Interface chemistry of a minibinder against a Mycetocola DUF222 domain-containing protein

The site on the DUF222 domain-containing protein from Mycetocola posed a problem of mixed chemistry. Its helices and loops presented arginines and acidic residues among leucines, isoleucines and a tyrosine. A partner covering such a surface must bury nonpolar groups while compensating the polar ones for the water they lose.

Target sequence: MTSHLANCFDTLSDCIARGDELFAIRLISEIFDAAVAEAECSQVTSLRTAPVLAGDSRWDTLSTSAVRLAYETRGKTPPPWTEREPSPTPVYLRADRDLTEIYRERIRERTPLSLAEQNVWYELSDLATA

Starting minibinder, 83 residues: MNIDELSKEEKELLRNFVWFALAKGENSPAFLNDGRDFLKAIGKEPTKENIIEAKREYLKEHGVPEDPEGQKEFYEKMKKEDQ

A model of the two together, with the target as the first chain:
Amino acid sequence: MTSHLANCFDTLSDCIARGDELFAIRLISEIFDAAVAEAECSQVTSLRTAPVLAGDSRWDTLSTSAVRLAYETRGKTPPPWTEREPSPTPVYLRADRDLTEIYRERIRERTPLSLAEQNVWYELSDLATA
Amino acid sequence: MNIDELSKEEKELLRNFVWFALAKGENSPAFLNDGRDFLKAIGKEPTKENIIEAKREYLKEHGVPEDPEGQKEFYEKMKKEDQ
């Protein structure tokens, strides 16, 4: 049986393939929530098998960073499969058309340091759902 | 709020707030935080009622449907056109 986290990654890959960016952004939030739940559980069998990544540089960066952030918010060491080199270009959760200079200034101040060190730009509240 | 009276910078902030929030819903912290930031920037009281109204006014001016699926379709269409 695949984990909920692994299912979220599979769904994300499907969304990227069909160009459904709004739902893909939502799935980053769901990946974060699923990873928090796994970080809180002492049973980590699902984390020993890396999920299948989309193969898209931006979305793989966003999804793995969300898992890392989830573990870090719980005071846990992130799974090794989430390790990536810092992105060579800035990676934002928000779509390019939604990026303004005002937002870029705000996000530089509010992005968690661990994400910023990877050249990944979003804040914790961007991942929260209703 | 009168959108025509906003500066270019304020219109860009409003667009950023509204379009990202379409995925999040009106009770999400991201929607509320973005909305409060926008309203403070234009000197209006950052109440939830004003945040929701700002979103509605923006969407109405752009002819965006009120239902969530219509909003999603419109957002994806506009994103592709910006390419």
């Amino acid at each position: 049986m695949t984990s909920h986290l692994a299912n979220c990654f599979d769904t994300l890959s499907d969304c990227i393939a069909r160009g459904d960016e709004l739902f893909a952004i939502r799935l980053i939030s769901e990946i974060f929530d699923a990873a928090v739940a796994e970080a809180e559980c002492s049973q980590v069998t699902s984390l020993r098998t890396a999920p299948v990544l989309a193969g898209d540089s931006r979305w793989d960066t966003l999804s793995t960073s969300a898992v890392r952030l989830a573990y870090e918010t719980r005071g846990k060491t992130p799974p090794p499969w989430t390790e990536r080199e810092p992105s060579p270009t800035p990676v934002y959760l928000r779509a390019d058309r939604d990026l303004t200079e005002i937002y870029r200034e705000r996000i530089r101040e509010r992005t968690p340091l661990s994400l910023a060190e990877q050249n990944v730009w979003y804040e914790l509240s961007d991942l929260a759902t209703a | 709020m009168n959108i025509d009276e906003l500066s270019k910078e304020e219109k860009e902030l409003l667009r950023n707030f509204v379009w990202f929030a379409l995925a999040k819903g009106e009770n999400s912290p991201a929607f509320l935080n973005d909305g409060r930031d926008f309203l403070k920037a234009i000197g209006k009281e950052p109440t939830k009622e004003n945040i929701i109204e700002a979103k509605r006014e923006y969407l109405k001016e752009h002819g965006v449907p009120e239902d969530p699926e219509g909003q999603k379709e419109f957002y994806e269409k506009m994103k592709k056109e910006d390419q």

All structures and effects on binding were estimates from computation, and none was measured. A script chose the mutations, and each design was built on and compared with the best one so far, called the template. The first template was the starting sequence, which could not be placed on the target with confidence.

(1) Here p.Lys24Arg lowered predicted binding. The mutation, in the loop after the binder's first helix, kept the positive charge but exchanged a compact ammonium group for a broad guanidinium. Neither sequence had a reliable pose, so no contact could explain the decline, and lysine was retained.

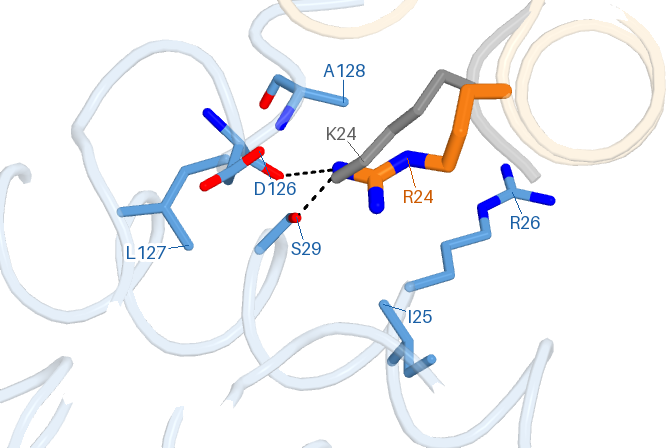
Binder mutation p.Lys24Arg, with the old side chain in gray, the new one in orange, and target Ile25, Arg26, Ser29, Asp126, Leu127 and Ala128 in blue. Only one of the repeated predictions is pictured each time, with dashes for its possible hydrogen bonds; the discussion ignores those that don't recur across predictions.

(2) It seemed that p.Glu9Tyr with p.Lys72Glu left computed affinity lower. The first mutation replaced an acid with an aromatic ring in binder helix 1, and the second reversed a charge in helix 4. Placement remained uncertain and the two effects could not be separated. Neither mutation was kept.

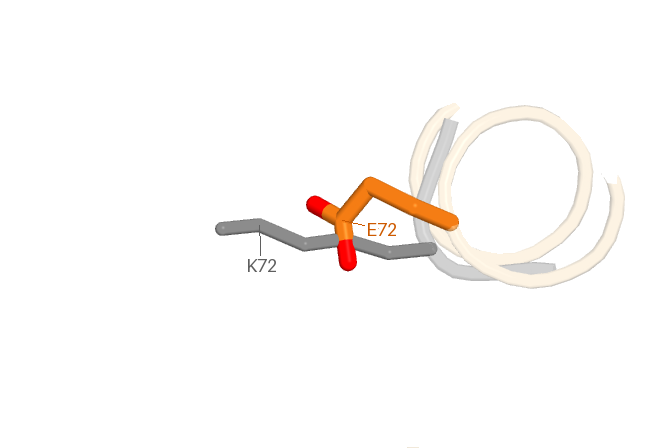
Binder mutation p.Lys72Glu, with the old binder superposed on the new pose and no target residue near enough to draw.

(3) Once p.Phe20Gln was in the sequence, affinity was expected to be lower. Binder helix 1 lost an aromatic ring and gained a polar amide. This may have removed useful nonpolar surface, although there was no dependable complex in which to check. Phenylalanine stayed.

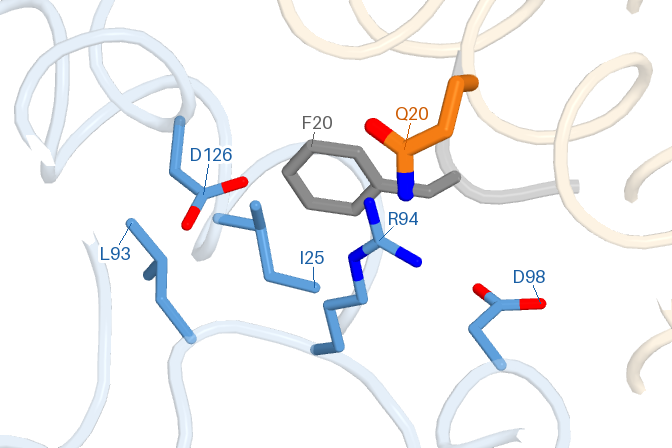
Binder mutation p.Phe20Gln with target Ile25, Leu93, Arg94, Asp98 and Asp126.

(4) The binder bearing p.Lys24Gln was predicted to hold the target less well than the template. Glutamine could still donate hydrogen bonds from the loop, but it was shorter than lysine and uncharged. With the binding mode unresolved, the cause was unclear, and the mutation was dropped.

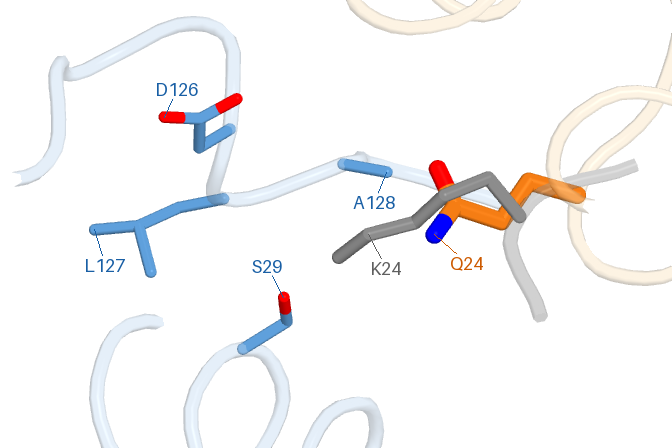
Binder mutation p.Lys24Gln with target Ser29, Asp126, Leu127 and Ala128.

(5) In our computational screen, p.Asp37Ser was predicted to weaken binding. A small hydroxyl replaced a carboxylate in binder helix 2. The negative charge may have been useful, but neither sequence docked firmly enough to identify a partner for it. Aspartate was retained.

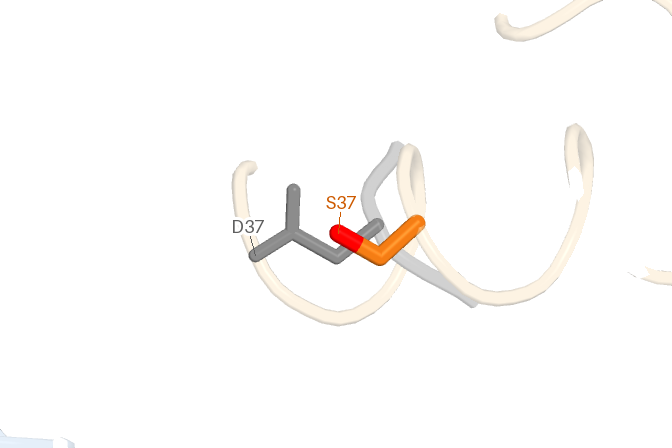
Binder mutation p.Asp37Ser, with the old binder superposed on the new pose and no target residue within drawing distance.

(6) With p.Trp19Tyr and p.Phe20Glu in place, the modelled binder appeared to underperform the template. Of these adjacent aromatic residues in helix 1, one became smaller and the other acidic. No trustworthy contacts were available to distinguish their effects, and both mutations were discarded.

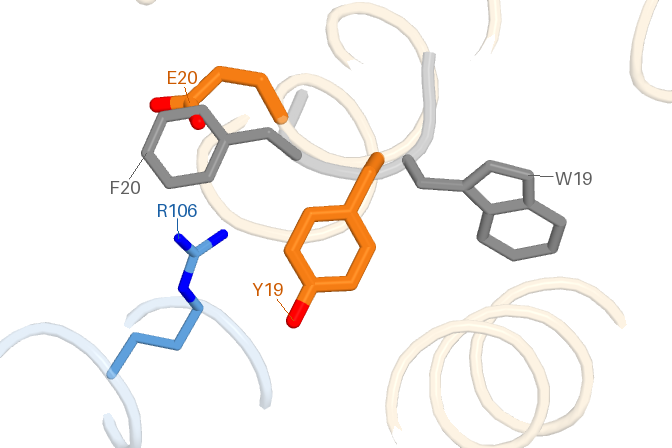
Binder mutations p.Trp19Tyr and p.Phe20Glu with target Arg106, the old binder being superposed on the new pose.

(7) Here p.Lys72Glu alone lowered predicted binding. The charge reversal in binder helix 4 was therefore unfavorable even without the tyrosine that accompanied it in design 2. The pose was again too uncertain to show why, and the starting sequence remained the template.

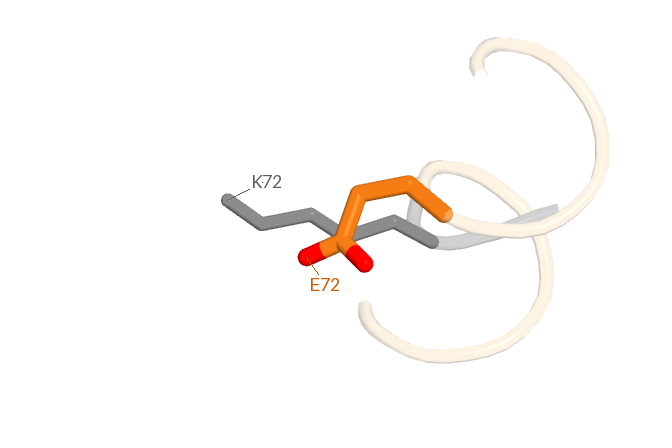
The single binder mutation p.Lys72Glu, with the old binder superposed on the new pose and no target residue close enough to show.

(8) It seemed that p.Asn16Asp left computed affinity far higher. A well-defined complex appeared for the first time. Binder Asp16, in helix 1, formed a salt bridge with target Arg97, hydrogen-bonded to both the backbone and the side chain of target Thr100, and rested against target Leu99, Thr100 and Tyr103. Aspartate has nearly the shape of asparagine, so the gain probably came from its carboxylate, which could pair with the arginine while accepting hydrogen bonds from the same target loop. This design became the template.

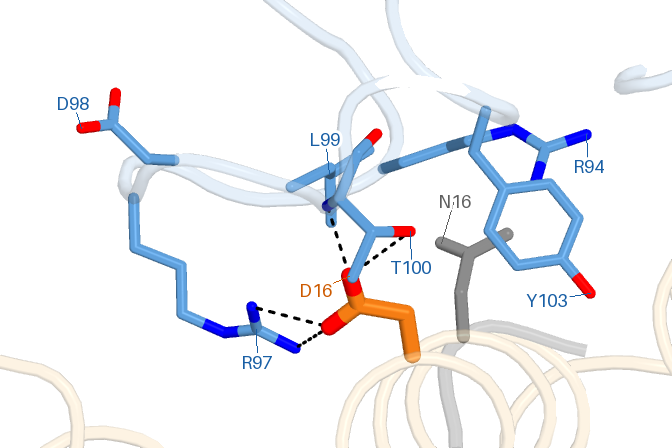
Binder mutation p.Asn16Asp with target Arg94, Arg97, Asp98, Leu99, Thr100 and Tyr103.

(9) Once p.Asn27Gln and p.Asp37Tyr were in the sequence, affinity was expected to be much lower. Binder loop residue 27 lost only a glancing contact with target Ala130. In helix 2, Tyr37 lay against target Ile102, Tyr103 and Arg106 and hydrogen-bonded to the Ile102 backbone, but the salt bridge from binder Asp37 to Arg106 was gone. Binder Phe17 no longer packed against target Tyr103, and the backbones of binder Leu22 and Asp34 lost hydrogen bonds to target Arg26 and Tyr103, respectively. Binder Asp34 also came near the like charge of target Asp126. The new packing apparently could not repay these losses, although neither mutation was tested alone. Both were rejected.

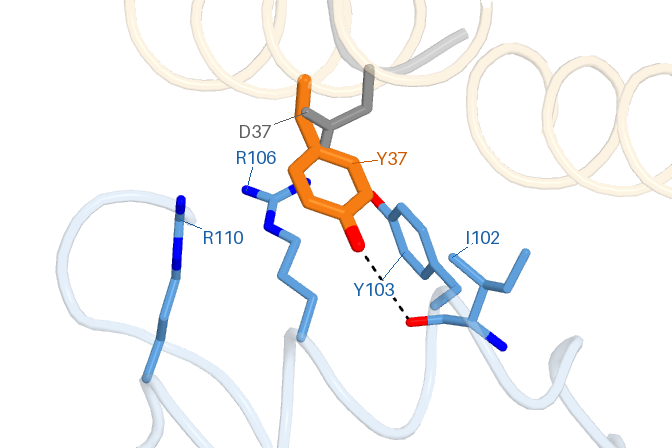
Binder mutation p.Asp37Tyr with target Ile102, Tyr103, Arg106 and Arg110.

(10) The binder bearing p.Glu12Val was predicted to bind less tightly than the template. Glu12, in binder helix 1, had only grazed target Thr100, whereas valine packed against it. However, binder Asp16 lost its packing against target Leu99. The added contact may thus have come at the expense of a more valuable one a helical turn away. Glutamate was kept.

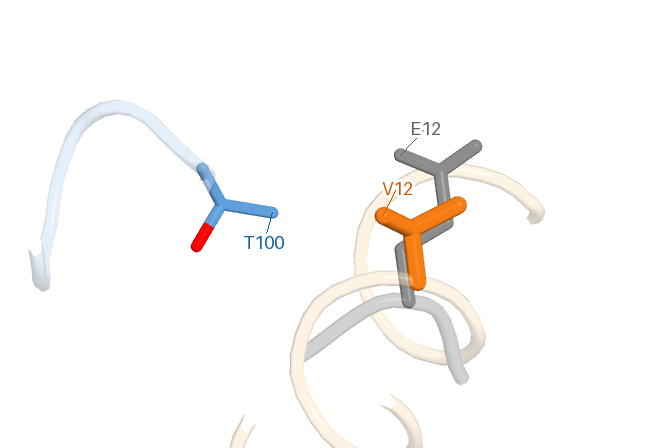
Binder mutation p.Glu12Val with target Thr100.

(11) In our computational screen, p.Asp37His was predicted to weaken binding greatly. Binder Asp37 had formed a salt bridge with target Arg106, and with histidine the binder could no longer be placed reliably. A bulkier, mostly neutral ring would be a poor substitute in that ion pair. The serine and tyrosine designs were also consistent with a need for negative charge here, and Asp37 stayed.

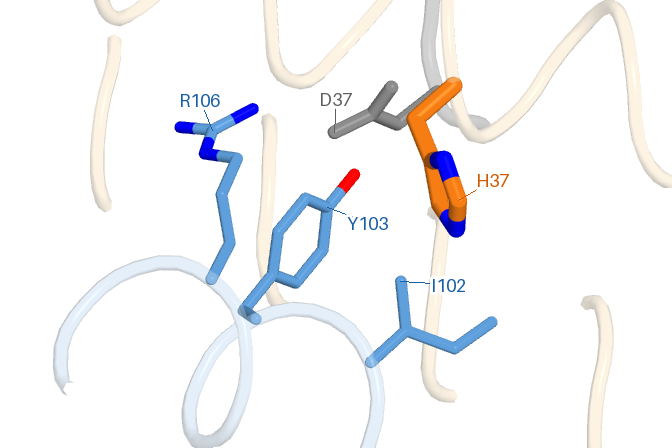
Binder mutation p.Asp37His, superposed on the earlier design's pose, with target Ile102, Tyr103 and Arg106.

(12) With p.Asp16Lys in place, the modelled binder appeared to fall far short of the template. The defined pose, in which binder Asp16 engaged target Arg97, Leu99, Thr100 and Tyr103, was lost. Lysine would presumably have repelled the arginine and could not have accepted hydrogen bonds from the threonine. Aspartate thus outperformed both a neutral and a positive residue at this position and was retained.

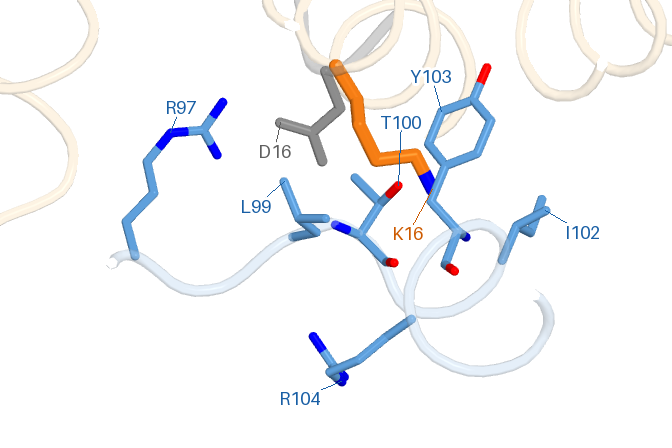
Binder mutation p.Asp16Lys, superposed on the earlier design's pose, with target Arg97, Leu99, Thr100, Ile102, Tyr103 and Arg104.

(13) Here p.Arg15Tyr with p.Ile52Val sharply lowered predicted binding. Binder Arg15, in helix 1, had sat near the like charge of target Arg97. Tyrosine instead hydrogen-bonded to target Asp98 and packed against Asp98 and Thr100, while binder residue 52, in helix 3, made no persistent target contact in either form. The pose shifted, bringing binder Glu9 against target Ile102 and binder Glu12 against target Thr100, with a hydrogen bond from Glu12 to the backbone of target Glu101. Meanwhile, binder Leu13 lost its packing against target Tyr103, and binder Asp16 lost both its salt bridge to target Arg97 and its packing against target Leu99. The disruption around Asp16 plausibly outweighed the gains, although an effect of Val52 on the fold could not be excluded. The template was unchanged.

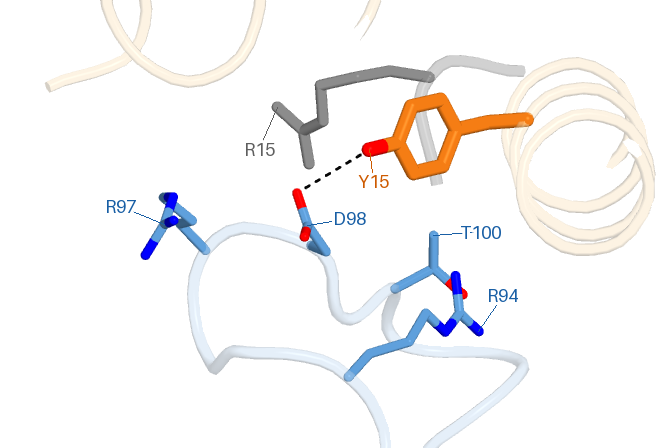
Binder mutation p.Arg15Tyr with target Arg94, Arg97, Asp98 and Thr100.

(14) It seemed that p.Lys24Glu with p.Lys79Tyr left computed affinity far lower. In the template, binder Lys24 hydrogen-bonded to target Ser29 and to the backbones of target Asp126 and Ala128. Binder Lys79, in helix 4, formed salt bridges with target Glu21 and Asp96. Glutamate could not donate to backbone carbonyls, nor could tyrosine supply a positive charge, so either mutation might explain why this design had no settled pose. Both lysines stayed.

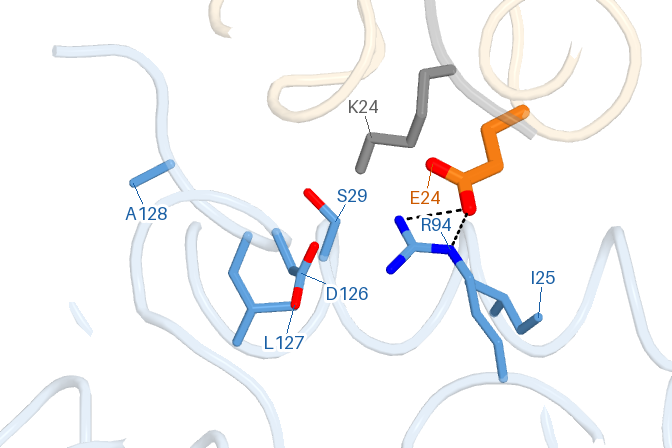
Binder mutation p.Lys24Glu with target Ile25, Ser29, Arg94, Asp126, Leu127 and Ala128.

(15) Once p.Asn27Gln and p.Pro68Ala were in the sequence, affinity was expected to be higher. The contacts did not explain the gain: binder loop residue 27 brushed target Ala130 before and after, and binder residue 68 had no lasting contact with the target. Alanine may have suited helix 4 better than proline, but neither mutation could be credited alone. The tolerance of Gln27 here suggested that Tyr37 had been the main liability in design 9. Both mutations entered the template.

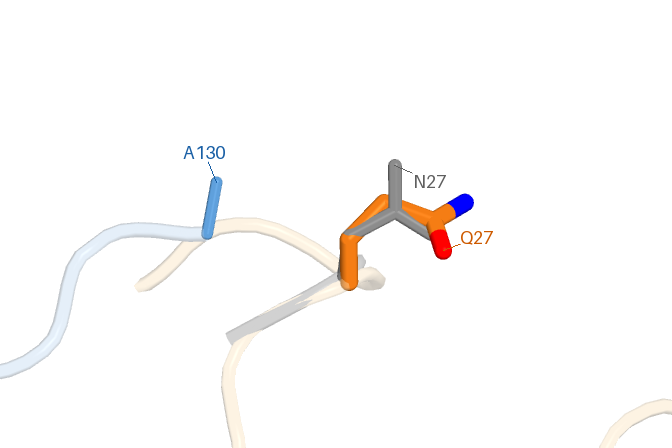
Binder mutation p.Asn27Gln with target Ala130.

(16) The binder bearing p.Lys24Arg was predicted to hold the target far less well than the template. Unlike in design 1, the lysine now had identifiable partners in target Ser29 and the backbones of target Asp126 and Ala128. With arginine, no dependable pose emerged. Positive charge alone was apparently insufficient, perhaps because the flat guanidinium could not fit among the acceptors surrounding the smaller ammonium group. The mutation was again rejected.

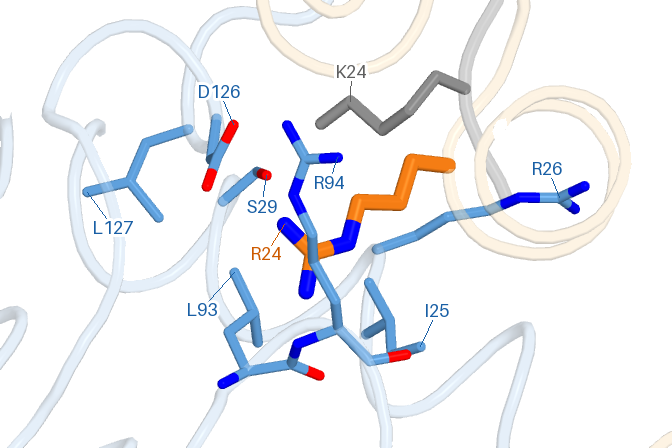
Binder mutation p.Lys24Arg, superposed on the earlier design's pose, with target Ile25, Arg26, Ser29, Leu93, Arg94, Asp126 and Leu127.

(17) In our computational screen, p.Ala30Pro was predicted to weaken binding severely. Binder Ala30 had made only marginal contact with target Arg94, Ser125 and Asp126, yet its replacement left the binding mode undefined. Proline restricts the backbone and lacks an amide hydrogen, so it may have distorted helix 2, which also carried binder Asp34 and Asp37. Alanine was retained.

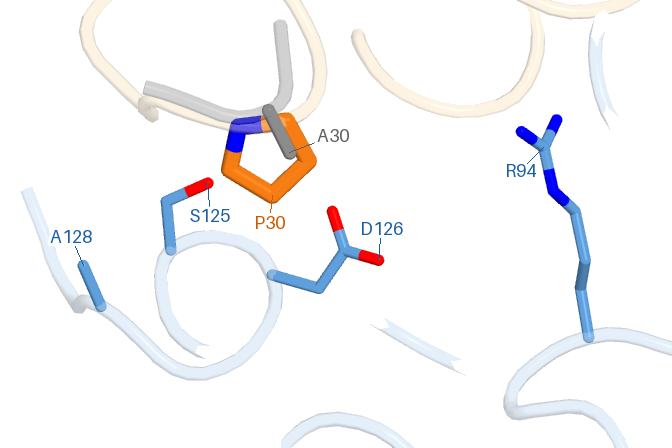
Binder mutation p.Ala30Pro with target Arg94, Ser125, Asp126 and Ala128.

(18) With p.Lys24Leu in place, the modelled binder appeared to underperform the template by a wide margin. The leucine side chain could not replace the hydrogen bonds to target Ser29, Asp126 and Ala128, and placement became unreliable. Together with the arginine, glutamine and glutamate designs, this suggested that the loop position needed both the reach of lysine and its compact, charged donor. Lys24 stayed.

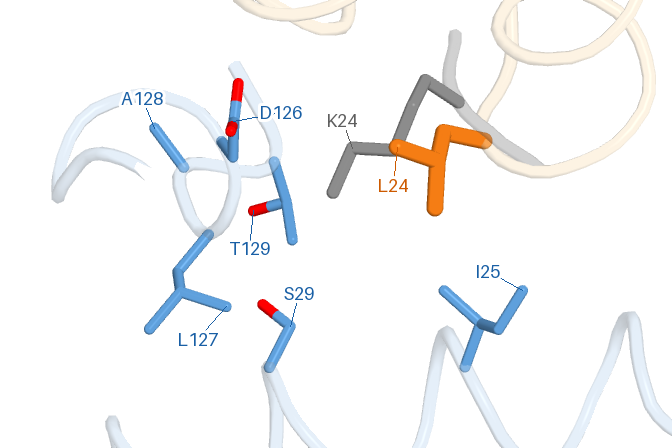
Binder mutation p.Lys24Leu with target Ile25, Ser29, Asp126, Leu127, Ala128 and Thr129.

(19) Here p.Trp19Ser raised predicted binding. Binder Trp19, in helix 1, had hydrogen-bonded to the backbone of target Arg94 and lain against target Ala95 and Arg97, whereas serine only just reached Arg97. These lost contacts did not account for an improvement. One possibility was that the smaller side chain gave Arg97 more room to engage the binder's acids. The mutation was carried forward.

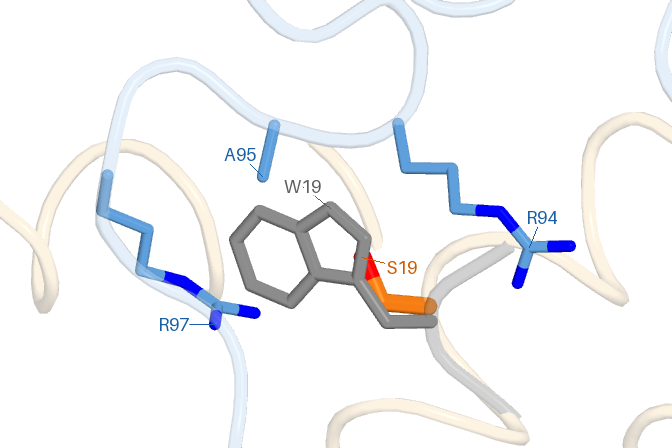
Binder mutation p.Trp19Ser with target Arg94, Ala95 and Arg97.

Design 19 was the best overall, combining p.Asn16Asp, p.Trp19Ser, p.Asn27Gln and p.Pro68Ala. It was predicted to bind far better than the starting sequence, and its interface was modelled with confidence.

Final sequence: MNIDELSKEEKELLRDFVSFALAKGEQSPAFLNDGRDFLKAIGKEPTKENIIEAKREYLKEHGVPEDAEGQKEFYEKMKKEDQ

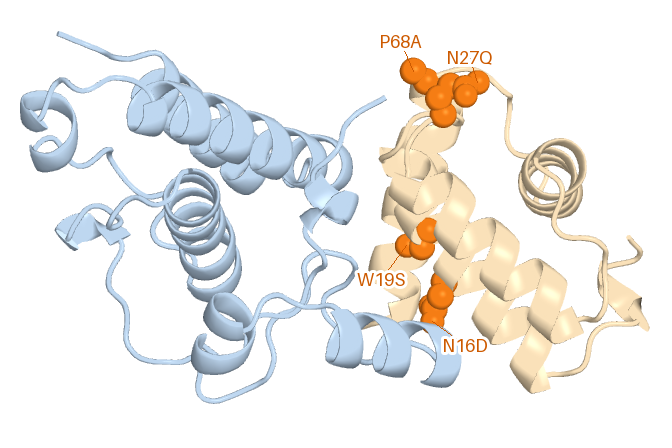
The whole final complex, with the target in pale blue, the binder in pale orange and the side chains that differ from the start as orange spheres.

The predictions favored a binder that met the target's arginines with short acidic side chains. The clearest case was binder Asp16, which paired with target Arg97 and hydrogen-bonded to target Thr100. Binder Asp37, paired with target Arg106, was likewise preferred to every replacement tried. The final model also joined binder Asp34 to target Arg94 and Arg106, and binder Asp82 to target Arg97, although neither position was varied.

Lysine was favored at binder position 24, where it finally hydrogen-bonded to target Ser29 and the backbone of target Asp126, and where even arginine was a poor substitute. In helix 4, binder Lys72 and Lys79 formed salt bridges with target Asp20 and Glu21, respectively. The evidence for Lys79 was weaker because it was never changed alone.

Nonpolar packing accompanied these polar contacts. Binder Leu13 and Phe17 met target Tyr103, and binder Phe20 lay against target Leu93, Arg94 and Asp126. Binder Leu22 and Tyr75 covered the target's own Leu22, while binder Ala23 and Pro29 met target Ile25 and Ala128, respectively. Of these binder residues only Phe20 was varied, and both designs with a polar replacement had lower predicted binding.

The predictions argued against removing or reversing the paired charges, against proline at binder position 30, and against new packing that disturbed Asp16. They favored small serine over tryptophan at binder position 19, together with aspartates at 16 and 37, phenylalanine at 20, and lysines at 24 and 72.